Designing a minibinder against a GINS subunit domain-containing protein

A phenylalanine on one of the target's helices lay in the middle of the binding site, with a tryptophan one turn away and a proline-bearing loop nearby. The target was a GINS subunit domain-containing protein from Fervidicoccus fontis, and the binder was a helical miniprotein of 65 residues. All structures and effects on binding described here came from computational models of the complex, and none was measured.

Target sequence: MEERLELLKQAFNNTSVKVIAVSDIDQTVLPNGAVLKAKKGEEVELPRWIANFLEERGLVKRKWDEISVQEVSKIHYREMSRRAVKDIEQLPSNFYWLVQEYLDYLEKKIRSEADPSFIEDRQNLLEFLSEIVEKRMRAVITYVFSYGDYTEISQKLTQEEIILAEELKNLLIQWKKIVIGGNDKK

Starting binder: SKEQQAKNTIQFFQKILGVSPKHKKAIKELNDAFDKYMASGDDTDPALFKFRKQALKIVKKYEKQ

Modelled complex:
């Protein structure tokens, strides 16, 4: 399971983010083959891991506009309000990785600045995320035990949740095989 | 191709490091890591990612000196 999740996180790190050039950047071929050339203050899109690398060196500054505490709050409200697993809604692409990255950003901001709003935002985001994960984890477990149509719900699950569902299903099949001795009619 | 992405990665890091006696050791280590990646014949995404992680470690090692 951990190796499969790490590959998804690596794919997330190849997705594009917006950055602002801190100074002029001479024409440079990037690892992905794209060409970077930017004037100071120009907004460009870069692969996430390259953006992070260049930001660490003070060459660019990331824009933090992909997800907000307010957006996660709305997702939290919808998750808490649904009454049946079949009503589960699709999360934004890379939701878990986006929230994790934003939490890391808030942590760094708290360490460098004494603004109470960052502390409050991080606390709220952690609470919303924890409750969203709990509710959706229960939905995944319920789905694994169902004999119904898995396809419609799988379209609403994230790739990380699909991996969890598959691993749980395999674990339960292995356990049943041991305790029944392969005589399971199912 | 993954081969071309690995080549681009080395060239990108060499440009960021510049050319100096200190960075010659970094460039040699980067080229050694690239040669090992190429010799492996492994064209999977995990292999490219492992190469990328190793290349990042090398760059960070010599920047802190």

In the starting model, the binder's helix 1 ran past target Thr28 and Pro31 and presented hydrophobic side chains to target Trp49 and Phe53. Helix 3 also covered these aromatic residues and made polar contacts with target Glu6, Asn14, Glu56 and Arg57. Each design below made one change to the parent, meaning the best design up to that point, and was compared with it.

1. K15T. Binder Lys15, on helix 1, hydrogen-bonded to the backbone of target Gln27 and to target Thr28, against which it also rested. Predicted binding was about the same, and the parent was kept. The shorter threonine only grazed Thr28, while binder Arg52 gained a hydrogen bond to target Gln10. Either the lysine's bonds were worth little, as is common where water competes for them, or the new bond made up the loss.

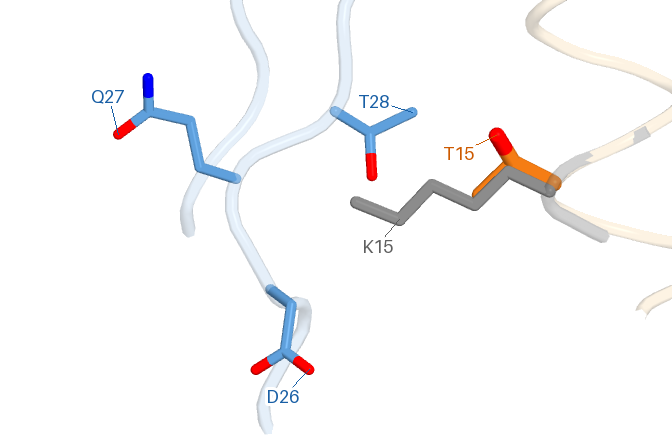
K15T beside target Asp26, Gln27 and Thr28, with the old side chain in gray, the new one in orange and the target's residues in blue. In every panel, a dashed line is a polar contact in that particular model; the text follows the consensus of the predictions, so the two can differ.

2. Q5A. Near the start of helix 1, binder Gln5 made only glancing contact with target Pro31. The alanine design was predicted to bind more weakly and was set aside. Ala5 brushed the same proline, so the contacts did not explain the difference.

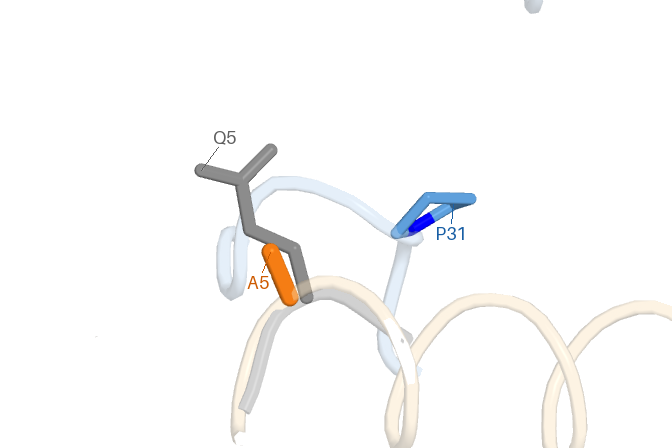
The Q5A change next to target Pro31.

3. K53R. On helix 3, binder Lys53 formed a salt bridge with target Glu6. By the model, this design was about as likely to bind as the parent, which stayed in place. Arginine made the same salt bridge, suggesting that either positively charged side chain could serve here.

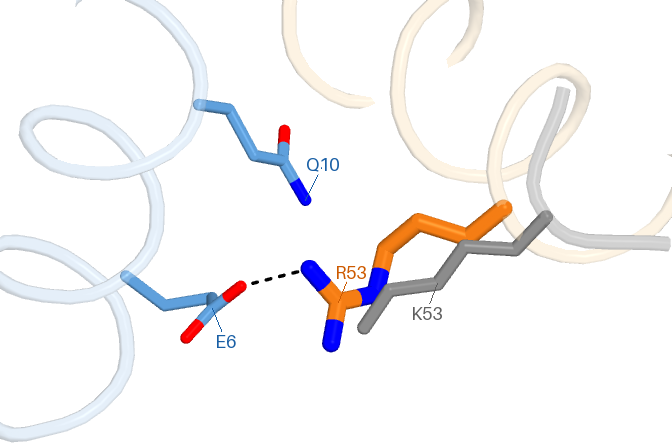
K53R with target Glu6 and Gln10.

4. F12I. Binder Phe12 reached from helix 1 into a largely hydrophobic patch formed by target Thr28, Leu30, Pro31, Phe53 and Leu54. Predicted binding was far weaker with isoleucine, and the change was dropped. The model could not place this binder reliably, so no new contacts could be read. A shorter, branched side chain probably could not fill the space that the flat ring had occupied between the target's strand and helix.

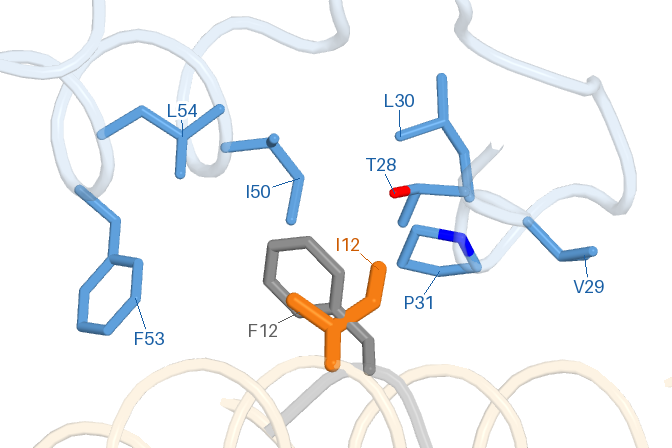
F12I among target Thr28, Leu30, Pro31, Ile50, Phe53 and Leu54.

5. P46N. Binder Pro46, early in helix 3, lay against target Leu7. The change left predicted binding essentially unaltered and was not carried forward. Asparagine leaned on the same leucine, so this contact did not appear to require the proline ring.

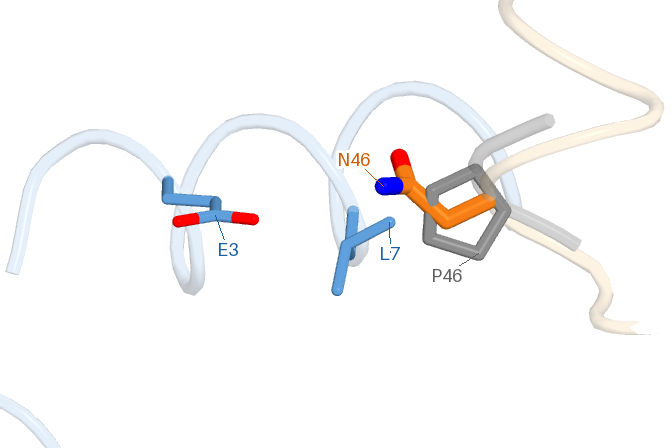
P46N alongside target Glu3 and Leu7.

6. Q5E. This change put an acid in place of the amide of binder Gln5, which lightly touched target Pro31. Predicted binding was stronger, and the design became the new parent. Glu5 skimmed target Pro31 and Asn32 without forming a hydrogen bond or salt bridge, so direct contacts explained little. The charge may have helped indirectly, since a negative side chain near a helix's amino terminus often stabilizes that helix. Alanine had offered no such charge.

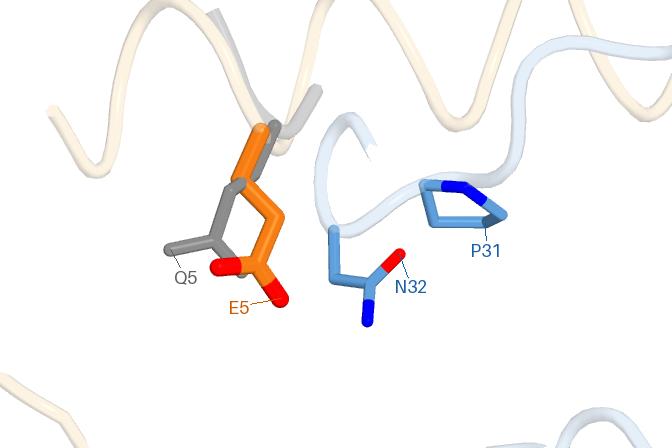
Q5E near target Pro31 and Asn32.

7. F12R. In the new parent, binder Phe12 nestled among target Thr28, Leu30, Pro31 and Phe53. With arginine there, the design was far less likely to bind, by the model, and phenylalanine stayed. No trustworthy arrangement of the complex emerged. Burying a charge among nonpolar groups is costly, and together with the isoleucine result, this suggested that the patch needed both the shape and the hydrophobicity of the ring.

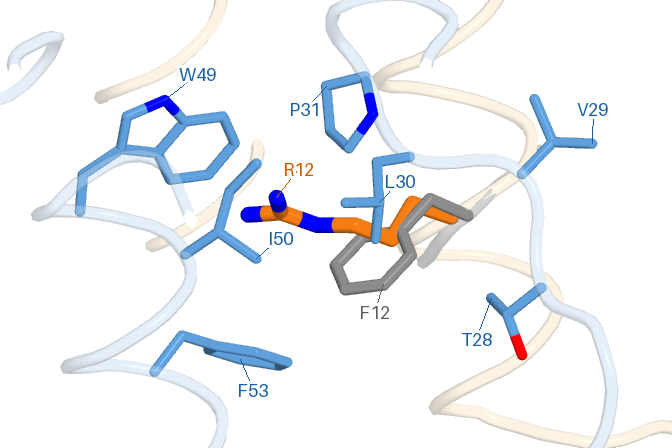
F12R, laid onto the earlier design's pose, with target Thr28, Leu30, Pro31, Trp49 and Phe53.

8. H23Y. Binder His23 sat on helix 2 and had no consistent contact with the target. The tyrosine design was predicted to bind about as tightly as the parent and was not adopted. Tyr23 just reached target Arg57. Elsewhere, binder Ile16 gained contact with target Leu54 and Leu59, while binder Lys15 lost its hydrogen bond to target Thr28. These shifts may have offset one another, and position 23 itself seemed too peripheral to matter much.

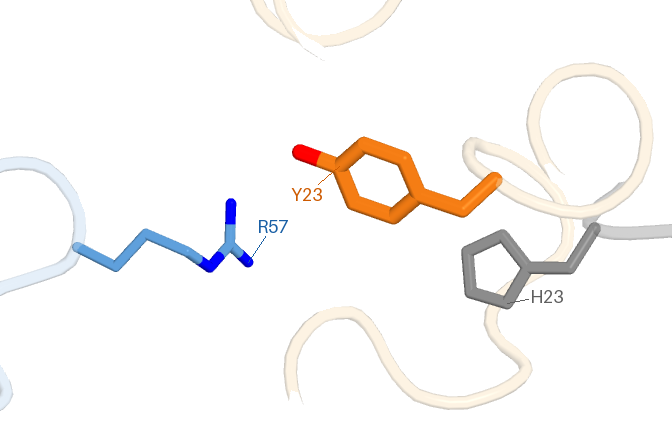
H23Y and target Arg57.

9. R52Y. From helix 3, binder Arg52 hydrogen-bonded to target Asn14 and lay against target Trp49. Tyrosine weakened predicted binding, so the parent remained. The ring contacted target Asn14, Pro31 and Trp49, and binder Phe49 gained contact with target Ala11 and Asn14, but the hydrogen bond was gone. The added packing apparently did not replace what arginine supplied: a flexible hydrogen-bond donor and a positive charge beside an aromatic ring.

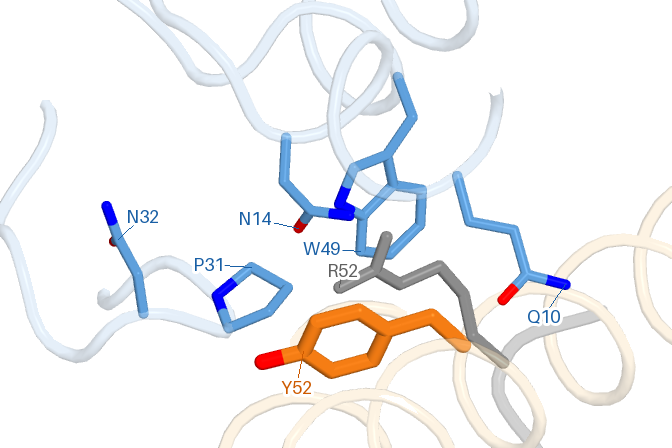
R52Y with target Gln10, Asn14, Pro31, Asn32 and Trp49.

10. R52F. The same binder arginine, partner to target Asn14 and Trp49, was changed to phenylalanine. This design was predicted to bind more weakly than the parent and was discarded. Phe52 touched both residues without a hydrogen bond. Binder Phe49 again picked up target Ala11 and Asn14, while binder Pro46 lost contact with target Leu7. The two aromatic replacements together implied that arginine's polar end mattered here.

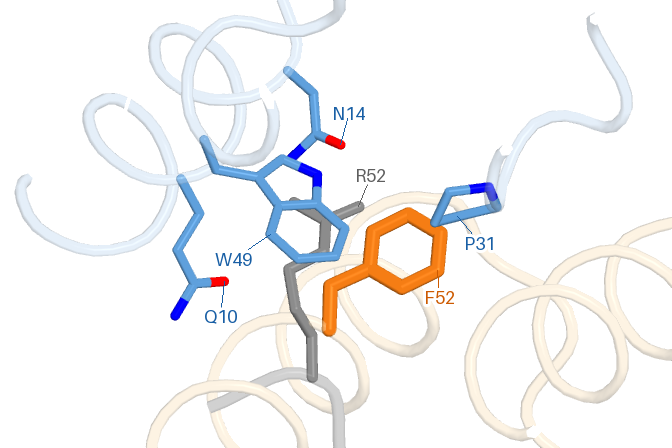
R52F with target Gln10, Asn14, Pro31 and Trp49.

11. T9V. Binder Thr9, on helix 1, rested on target Pro31, and valine exchanged its hydroxyl for a methyl group. Predicted binding became far weaker, and threonine was retained. Val9 still met the proline, binder Lys15 lost its hydrogen bond to target Thr28, and binder Arg52 gained one to target Gln10. These small rearrangements did not account for so large an effect. Because the two side chains are nearly the same shape, the hydroxyl presumably had a role that the contacts did not reveal.

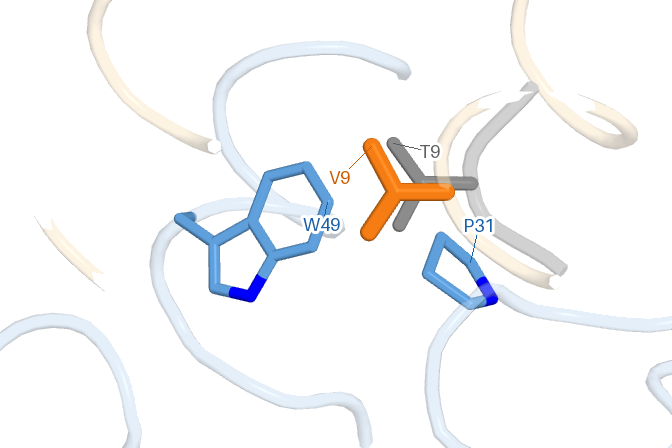
T9V beside target Pro31 and Trp49.

12. N8G. In the parent, binder Asn8 on helix 1 sat against target Pro31 and hydrogen-bonded to its backbone. By the model, the glycine design was less likely to bind, and it was not kept. Gly8 scarcely reached the proline and made no hydrogen bond, and the bond from binder Lys15 to target Thr28 also disappeared. A looser hold on the loop was the likely cause, perhaps compounded by glycine's tendency to destabilize helices.

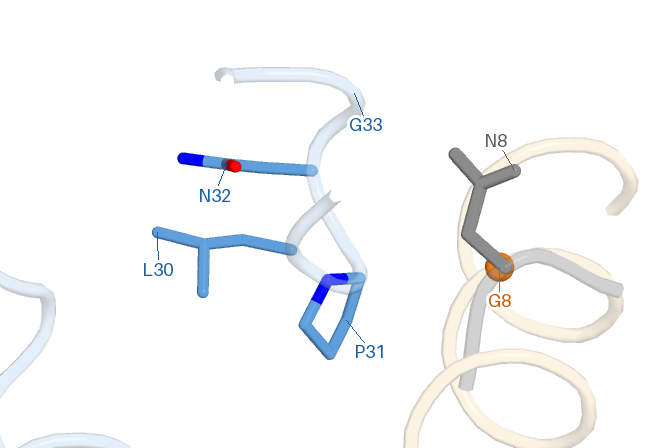
N8G with target Leu30, Pro31, Asn32 and Gly33.

13. E5F. Binder Glu5 had only faint contact with target Pro31 and Asn32. With phenylalanine in its place, predicted binding was weaker, so glutamate stayed. The ring settled against target Pro31, Asn32 and Trp49, and binder Arg52 gained hydrogen bonds to the side chain and backbone of target Gln10. More contact was therefore no guarantee of a better design. Taken with the alanine result, this suggested that position 5 favored a polar side chain, particularly an acidic one.

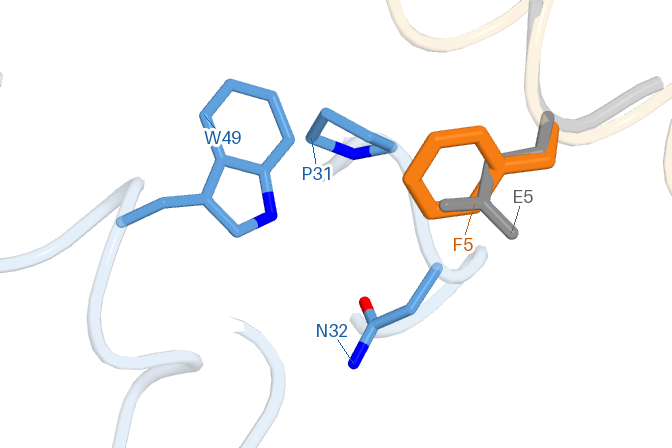
E5F near target Pro31, Asn32 and Trp49.

14. F13W. Binder Phe13, on helix 1, met the rings of target Trp49 and Phe53. The tryptophan design was predicted to bind far more weakly, and the parent stood. The model found no dependable placement for it on the target. The larger indole probably crowded the target's aromatic pair and kept helix 1 from seating.

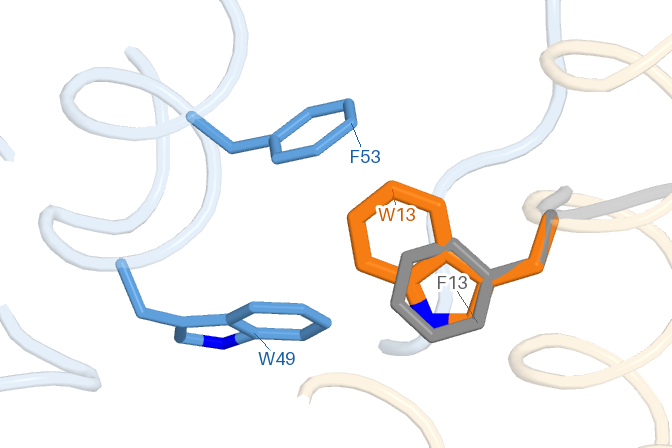
F13W with target Trp49 and Phe53.

15. F13I. Binder Phe13, in contact with target Trp49 and Phe53, was changed to isoleucine. The design was predicted to bind more tightly and became the parent. Ile13 kept only the contact with Phe53, and binder Val59 lost its contact with that target residue. However, binder Phe12 now reached target Ile50, and binder Ile16 reached target Leu54 and Leu59. A smaller side chain may have let its neighbors settle deeper into the hydrophobic patch, a reading that also fitted the result with the bulkier tryptophan.

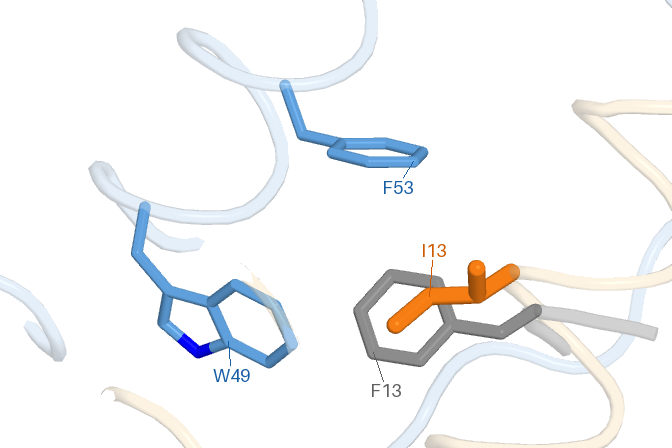
F13I with target Trp49 and Phe53.

The best design overall was Q5E+F13I. Its predicted binding was far stronger than that of the starting binder, and its interface was modelled with confidence.

Final binder: SKEQEAKNTIQFIQKILGVSPKHKKAIKELNDAFDKYMASGDDTDPALFKFRKQALKIVKKYEKQ

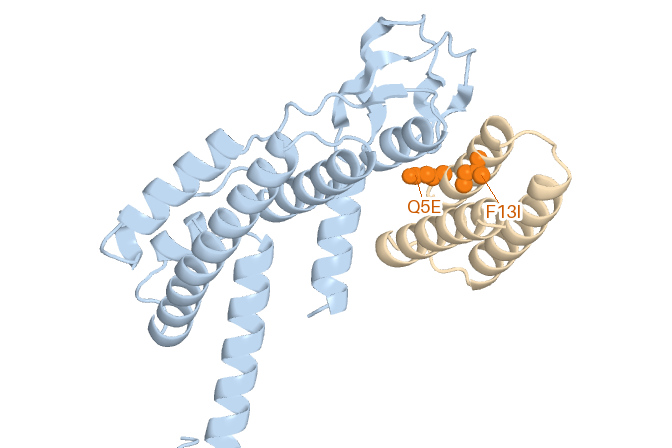
The whole final complex, with the target in pale blue, the binder in pale orange and the side chains changed by Q5E+F13I as orange spheres.

The predictions favored a binder whose helix 1 fitted closely into the hydrophobic surface around target Phe53. That meant phenylalanine at binder position 12, spanning from target Leu30 and Pro31 to Ile50 and Leu54, with the more compact isoleucine at 13 and Ile16 alongside. Next to the target's Pro31 loop, they favored polar binder residues: glutamate at 5, a hydrogen-bonding asparagine at 8 and threonine at 9.

On binder helix 3, the models preferred arginine at 52, engaging target Asn14 and Trp49, and accepted either lysine or arginine at 53, opposite target Glu6. Binder Phe49, Leu56 and Glu63 supplied further packing and a salt bridge to target Arg57, although, like Ile16, they were never varied. Binder positions 15, 23 and 46 each tolerated the one alternative tried. The predictions argued most strongly against isoleucine or arginine at 12, tryptophan at 13 and valine at 9, and they also disfavored glycine at 8, alanine or phenylalanine at 5, and tyrosine or phenylalanine at 52.